User: A binder at this site has to cover nonpolar side chains on a set of strands while accommodating the charged and polar groups around them. The target is the CRISPR-associated endoribonuclease Cas2 from Vibrio breoganii, and the starting design is an 88-residue minibinder.

Target: MIGILCYDICDAKRLQKMHRLACGYGVPMQYSVFLIQLSQAQLTQLAKDIENTIDNKEDNVKIYPIKHIPKEYLSDIGVTVTTDGLILT

Starting binder: MSELAKKVRELLARNLEESADEIANLMRENPSFKDRMAILAAAANHFSEVGEFFQELFDAHGESSEEKIDEVIENFASKLRELIKKRQ

The predicted pose of the binder on its target:
Amino acid sequence: MIGILCYDICDAKRLQKMHRLACGYGVPMQYSVFLIQLSQAQLTQLAKDIENTIDNKEDNVKIYPIKHIPKEYLSDIGVTVTTDGLILT
Amino acid sequence: MSELAKKVRELLARNLEESADEIANLMRENPSFKDRMAILAAAANHFSEVGEFFQELFDAHGESSEEKIDEVIENFASKLRELIKKRQ
Repeated sequence: MIGILCYDICDAKRLQKMHRLACGYGVPMQYSVFLIQLSQAQLTQLAKDIENTIDNKEDNVKIYPIKHIPKEYLSDIGVTVTTDGLILT
Repeated sequence: MSELAKKVRELLARNLEESADEIANLMRENPSFKDRMAILAAAANHFSEVGEFFQELFDAHGESSEEKIDEVIENFASKLRELIKKRQ
């Protein structure tokens, strides 16, 4: 599953924790916007990790599925799509 | 939070249809893919329905097609205006 992970976190400490978490799952396109390519098991784990990081009352985290990433874009940011996920090249 | 994302958040908090046009102009004035992604992501956090435009923006920028990019921006603005109007 390829997707865009977006978040809007109100507290500075939670924001830092969420950013570190996101870096473990995908590559940054912008601060608080990440490209992810995850198996269903990894996506389930990500959801649990997000739940443990955010405040549901004031924070917002969303994942938007996408079908593909244009090859020119991947080349521009130094990312390669593999069967095991995204890697920096 | 990027300065662009803060501006989008402020514009959408006004609950005014005119904000949709201002956000579209923000995308035009900030033509990098990264800046447009920040704008779209901020809007999607407010109205999840506009998340459908992530793929369209990827495709338009990947093709380097100014015509397709303009079409995506116009359709996004139209959708934002619709969503704002429904909340009024």

How is each mutant judged?

Reply: It is compared with the template, the best binder so far, in which its mutations are made. Every structure and effect here comes from prediction, not measurement.

User: Is the alanine 41 to tryptophan mutant predicted to be better, worse or tied?

Reply: Far worse. Ala41, in the binder's third helix, rests against target Cys6, and with tryptophan there is no reliable model of the complex. A space that suits a methyl group probably cannot take an indole ring.

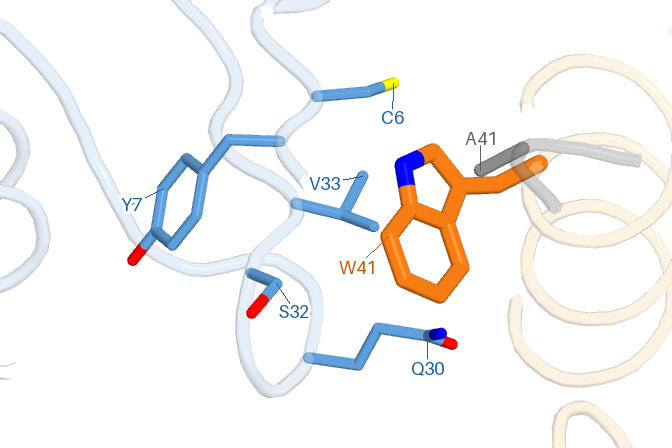
Alanine 41 to tryptophan near target Cys6 and Val33, with the old side chain gray, the new one orange and target residues blue. In every panel, a dashed line is a polar contact in that particular model; some don't hold up in repeat predictions, and the text doesn't count them.

User: Does lysine 34 to methionine, with aspartate 35 to glutamine, gain or lose predicted affinity?

Reply: Neither; predicted affinity is about the same. Binder Met34 trades lysine's backbone hydrogen bond to target Gln30 for packing on Tyr73 and Asp76, and binder position 35 loses its faint touch on Gln30. The binder shifts, making some new contacts but losing packing on target Met29 and the salt bridge from its Arg9 to target Asp8. These changes may cancel out.

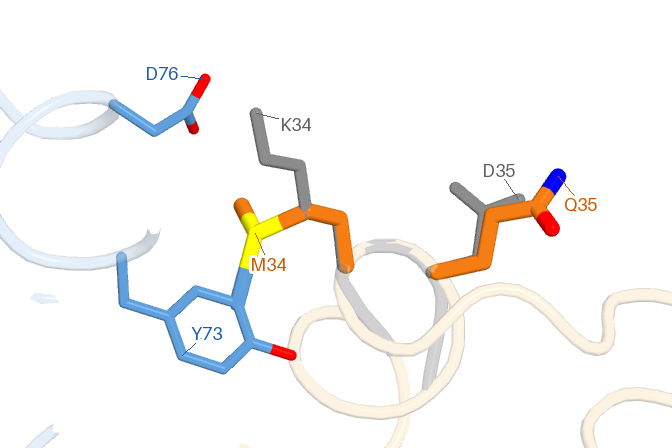
Lysine 34 to methionine and aspartate 35 to glutamine, with target Tyr73 and Asp76 and the old binder laid onto the new pose.

User: Is asparagine 45 to leucine expected to strengthen binding?

Reply: Yes, that is the prediction, and this mutant becomes the template. Binder Asn45 makes backbone hydrogen bonds to target Asn60 and Lys62. Leucine keeps the bond to Asn60 and packs against Cys6, Tyr7, Asn60 and Lys62. Covering this surface with a nonpolar side chain seems to outweigh the losses nearby, including binder Ala44's backbone bond to target Lys62.

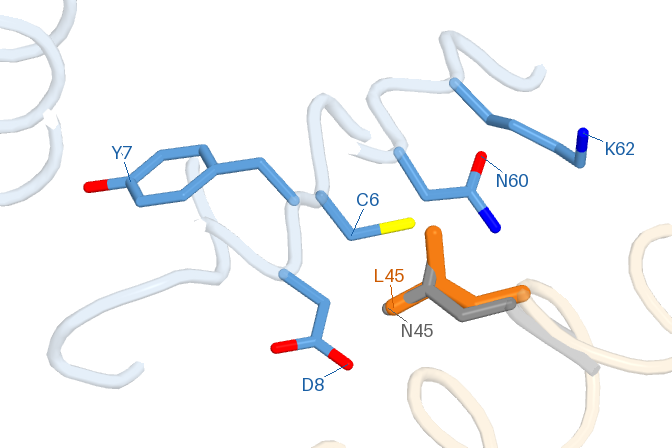
Asparagine 45 to leucine among target Cys6, Tyr7, Asn60 and Lys62.

User: Would phenylalanine 58 to histidine, with aspartate 59 to leucine, be a gain or a loss?

Reply: A large predicted loss. In the binder's fourth helix, Phe58 lies against target Ile4, Met29, Leu35, Ile66, Pro70 and Tyr73, while Asp59 hydrogen-bonds to target His68. The mutant cannot be placed with confidence. Either a polar ring in that greasy patch or the missing carboxylate could be responsible.

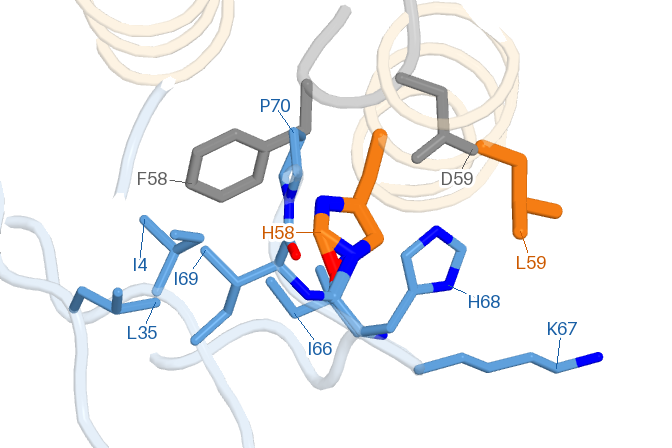
Phenylalanine 58 to histidine and aspartate 59 to leucine near target Ile66, His68 and Pro70.

User: What's the binding outcome of phenylalanine 54 to methionine?

Reply: A predicted reduction. Both side chains reach target Ile4 and Tyr64, although binder Gln55 loses its packing against target Ile66. A flexible chain may fill this space less well than a flat, rigid ring.

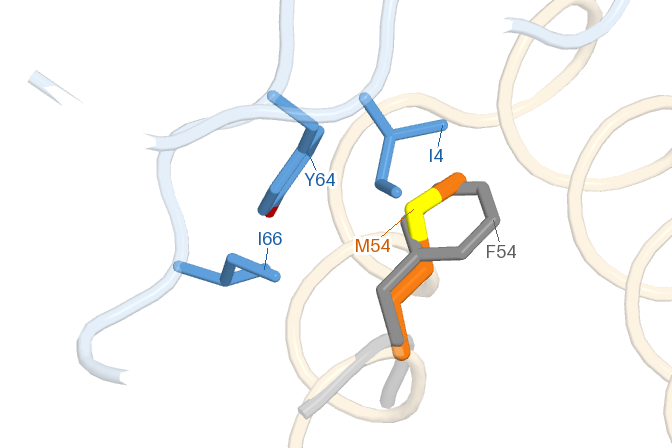
Phenylalanine 54 to methionine beside target Ile4, Tyr64 and Ile66.

User: Does aspartate 35 to asparagine improve predicted binding?

Reply: No, it's roughly neutral. Either residue only grazes target Gln30, so the charge appears to matter little in this template.

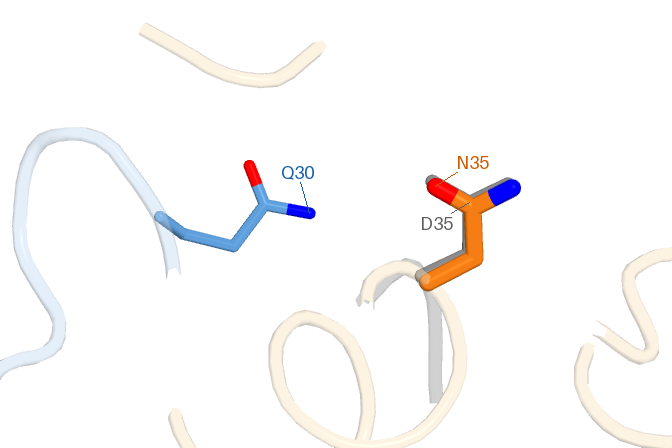
Aspartate 35 to asparagine near target Gln30.

User: Better, worse or a tie for alanine 41 to serine?

Reply: A computed tie, so alanine stays. In this template it touches target Cys6 and Val33, and serine does the same. Taken with the tryptophan result, this suggests that small size matters more here than polarity.

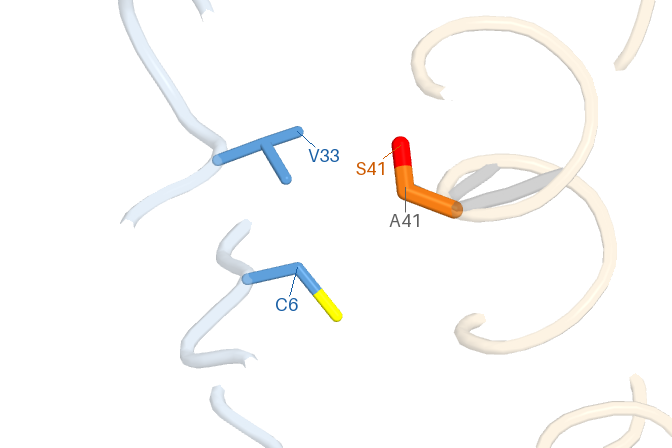
Alanine 41 to serine beside target Cys6 and Val33.

User: Tell me whether glutamine 55 to serine gains or loses modelled affinity.

Reply: It loses modelled affinity. Binder Gln55 leans on target Ile66 and hydrogen-bonds to the backbone of Lys67 and His68. Serine keeps only the bond to Lys67, presumably because it is too short to span this loop.

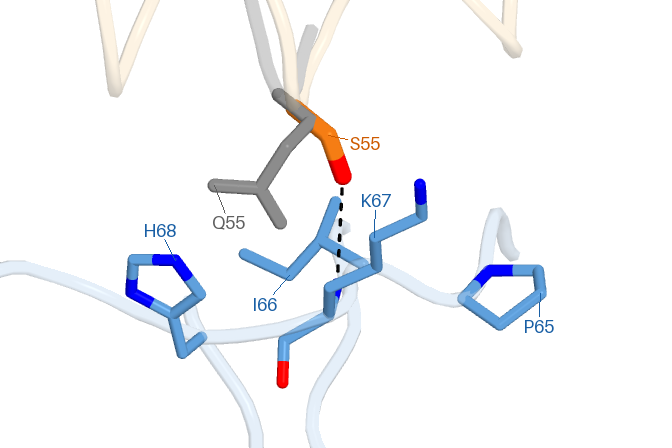
Glutamine 55 to serine by target Ile66, Lys67 and His68.

User: Is methionine 37 to histidine expected to strengthen binding?

Reply: No, it is predicted to weaken it. Binder Met37 contacts target Ile4 and Met29, whereas histidine reaches only Met29. A long, pliable, nonpolar chain probably suits these hydrophobic partners better than a polar ring.

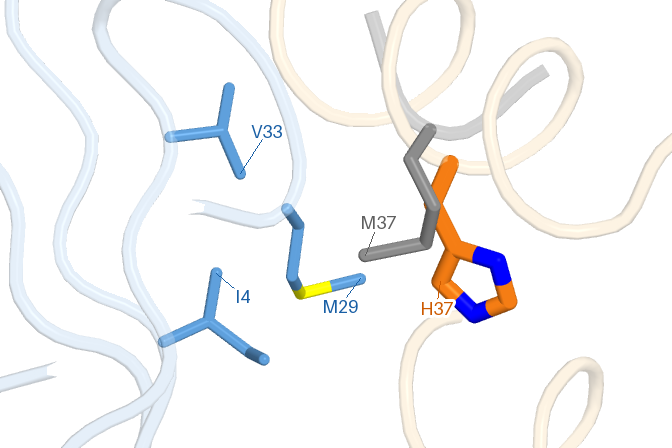
Methionine 37 to histidine near target Ile4, Met29 and Val33.

User: Would lysine 34 to leucine, with leucine 45 to isoleucine, be a gain or a loss?

Reply: A predicted loss. Binder position 34 moves its packing from target Gln30 to Met29 and adds a backbone hydrogen bond to Gln30, which binder Asp35 now bonds to as well. Binder Ile45 keeps leucine's packing partners but loses the backbone bond to target Asn60. Isoleucine's branch near the backbone may be the cost, but neither mutation is tested alone.

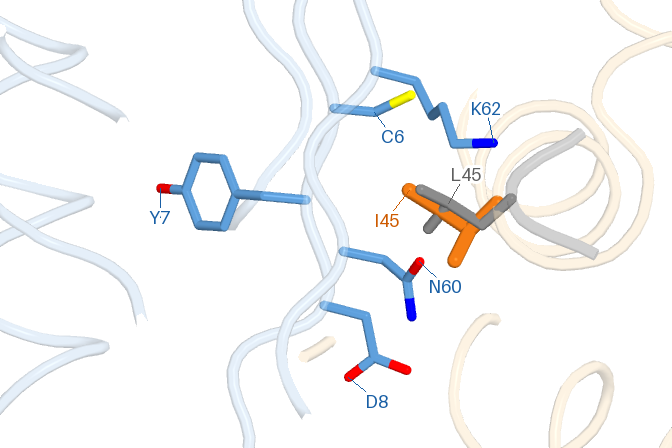
Leucine 45 to isoleucine among target Cys6, Tyr7, Asn60 and Lys62.

User: What's the outcome of lysine 34 to glutamate?

Reply: A predicted improvement, so Glu34 joins Leu45 in the template. Lysine lies against target Gln30; glutamate lies against Met29, and binder Asp35 gains a hydrogen bond to Gln30. That rearrangement may help, though the previous mutant has similar contacts, so they are not a complete explanation.

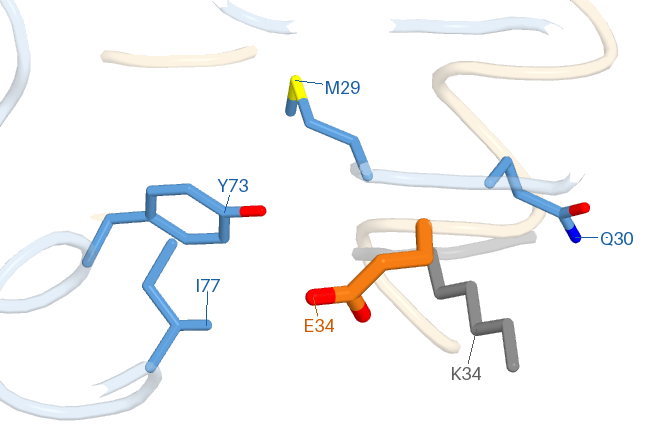
Lysine 34 to glutamate near target Met29, Gln30 and Tyr73.

User: Does phenylalanine 58 to asparagine improve binding?

Reply: No, predicted binding is far worse. The ring sits among target Met29, Leu35, Ile66, Ile69, Pro70 and Tyr73, and no dependable complex emerges without it. A small polar amide is probably unable to cover so broad a hydrophobic patch.

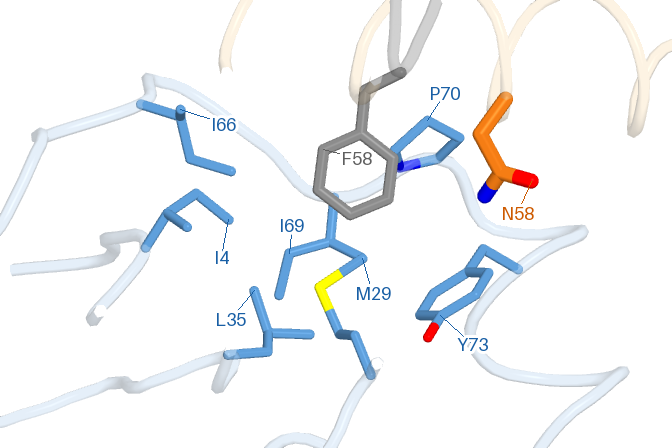
Phenylalanine 58 to asparagine, laid onto the template's pose, with target Met29, Ile66, Pro70 and Tyr73.

User: How would you tag aspartate 59 to histidine: better, worse or tie?

Reply: Far worse, by prediction. Binder Asp59 hydrogen-bonds to target His68, and the mutant's placement is uncertain. A compact carboxylate may be the better partner for that histidine, though this contact hardly explains so large an effect.

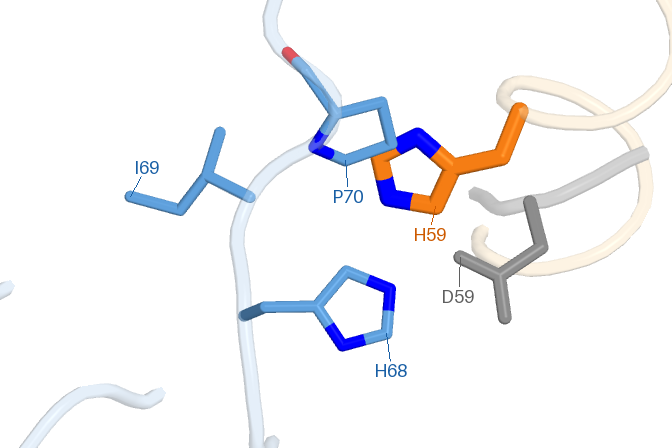
Aspartate 59 to histidine, laid onto the template's pose, with target His68, Ile69 and Pro70.

User: Does glutamine 55 to lysine gain or lose affinity?

Reply: It loses a great deal of predicted affinity. Binder Gln55 now packs against target Ile66 and His68, and bonds to His68 and to the loop backbone at Lys67 and His68. Lysine yields no convincing arrangement. An amide both donates and accepts hydrogen bonds, whereas lysine's charged tip only donates, which may leave the loop poorly matched.

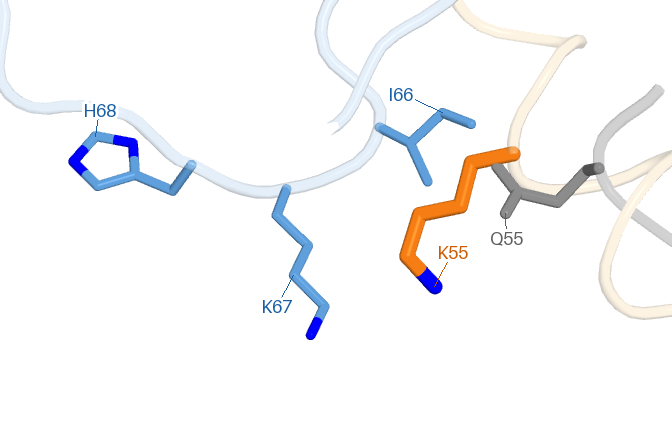
Glutamine 55 to lysine by target Ile66, Lys67 and His68.

User: Is leucine 45 to asparagine likely to strengthen predicted binding?

Reply: No, it weakens it sharply. Restoring the original residue preserves the backbone bond to target Asn60 but removes the packing on Cys6, Tyr7, Asn60 and Lys62. This supports the idea that leucine contributes by covering that surface.

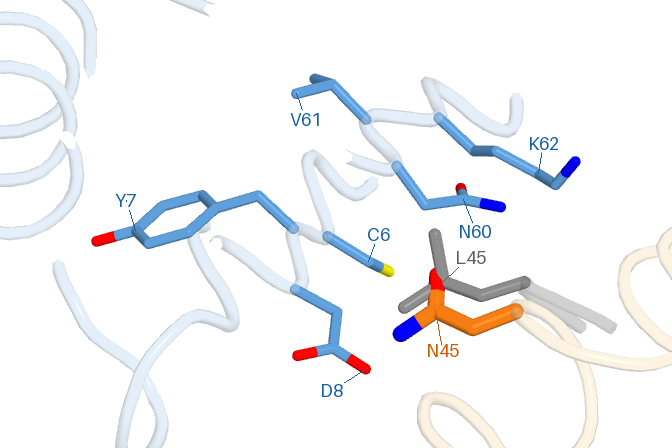
Leucine 45 to asparagine among target Cys6, Tyr7, Asn60 and Lys62.

User: Would phenylalanine 58 to glutamine be a gain or a loss?

Reply: A large computed loss. Of the ring's target partners, glutamine retains only Pro70. Binder Gln55 also loses its packing on target Ile66 and its bond to the His68 backbone, so the ring may help hold its neighbour against the loop.

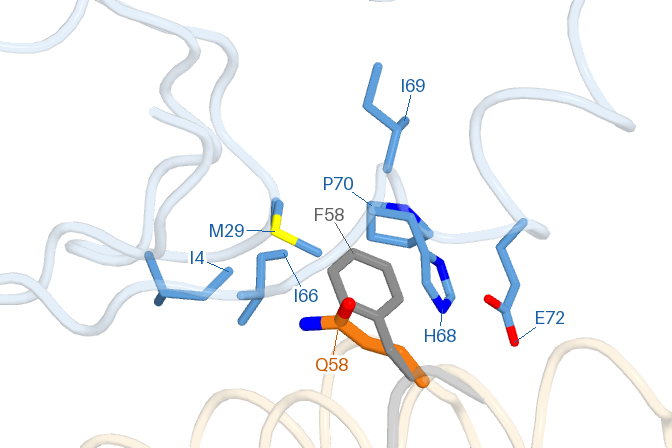
Phenylalanine 58 to glutamine near target Met29, Ile66, His68 and Pro70.

User: What's the binding outcome of phenylalanine 33 to isoleucine?

Reply: A steep predicted reduction. Binder Phe33 rests on target Met29 and Tyr73, and the mutant has no well-defined position on the target. Being hydrophobic seems insufficient here; the ring's reach and flat face may both matter.

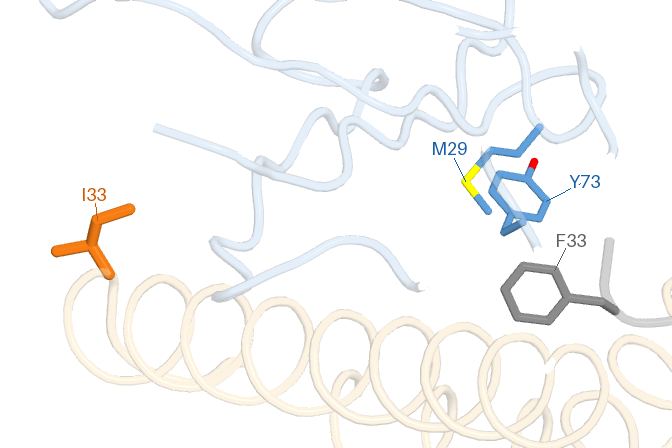
Phenylalanine 33 to isoleucine, laid onto the template's pose, with target Met29 and Tyr73.

User: Does phenylalanine 54 to tryptophan improve binding?

Reply: No, it makes modelled binding much worse. Binder Phe54 fits against target Ile4 and Tyr64, while tryptophan gives no trustworthy complex. Since methionine also falls short, this spot seems to favor a ring of phenylalanine's size.

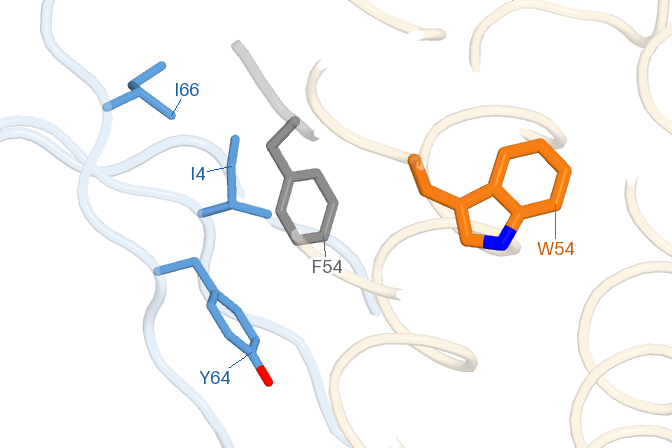
Phenylalanine 54 to tryptophan, laid onto the template's pose, with target Ile4, Tyr64 and Ile66.

User: Is methionine 1 to serine, with glycine 62 to alanine, better, worse or a tie?

Reply: Better in the prediction, and both enter the template. Binder Met1 touches target Asp8, whereas Ser1 makes a backbone hydrogen bond to target Gln30. Binder Gly62 only brushes target Pro70 and Glu72, whereas alanine packs against Pro70. Binder Glu34 also gains packing on target Gln30. Alanine's methyl may add cover and steady the helix, but the credit cannot be assigned to either mutation.

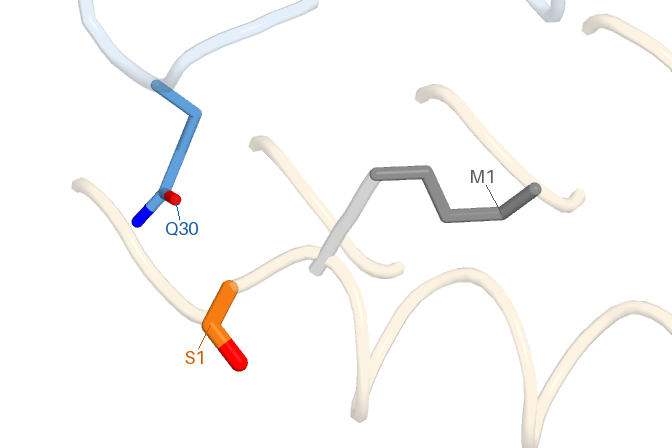
Methionine 1 to serine near target Gln30, with the old binder laid onto the new pose.

User: Which design is best overall?

Reply: The one combining methionine 1 to serine, lysine 34 to glutamate, asparagine 45 to leucine and glycine 62 to alanine. It is predicted to be far better than the start, with a confidently modelled interface.

Final binder: SSELAKKVRELLARNLEESADEIANLMRENPSFEDRMAILAAAALHFSEVGEFFQELFDAHAESSEEKIDEVIENFASKLRELIKKRQ

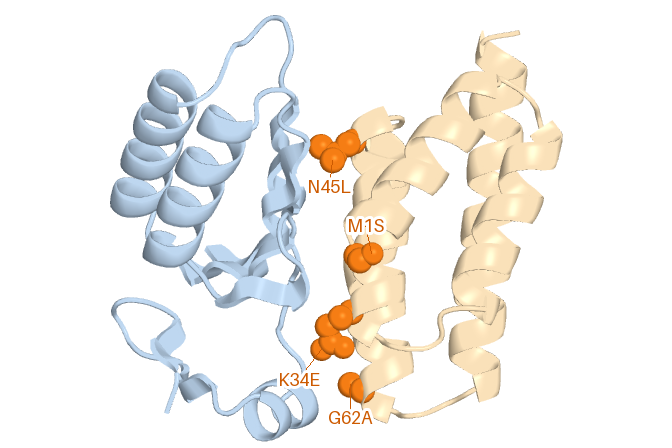
The final complex, with the target pale blue, the binder pale orange and side chains that differ from the start as orange spheres.

User: What does this target want from a binder?

Reply: The predictions favor closely fitted nonpolar side chains on the binder's third and fourth helices. That means Phe58 in the patch around target Ile66 and Pro70, Phe54 against target Ile4 and Tyr64, Phe33 and Met37 over target Met29, and Leu45 beside target Cys6 and Tyr7. Binder position 41 does best small, as alanine or serine.

Around that core, they favor binder Gln55 and Asp59 hydrogen-bonding to the target loop at His68, and glutamate over lysine at binder position 34. Binder Ser1 and Ala62 are supported only as a pair, and the salt bridge from binder Arg9 to target Asp8 is present but not tested alone.

They disfavor tryptophan at binder positions 41 and 54, polar replacements at 37, 45 and 58, giving up the ring at 33 or 54, serine or lysine at 55, and histidine at 59.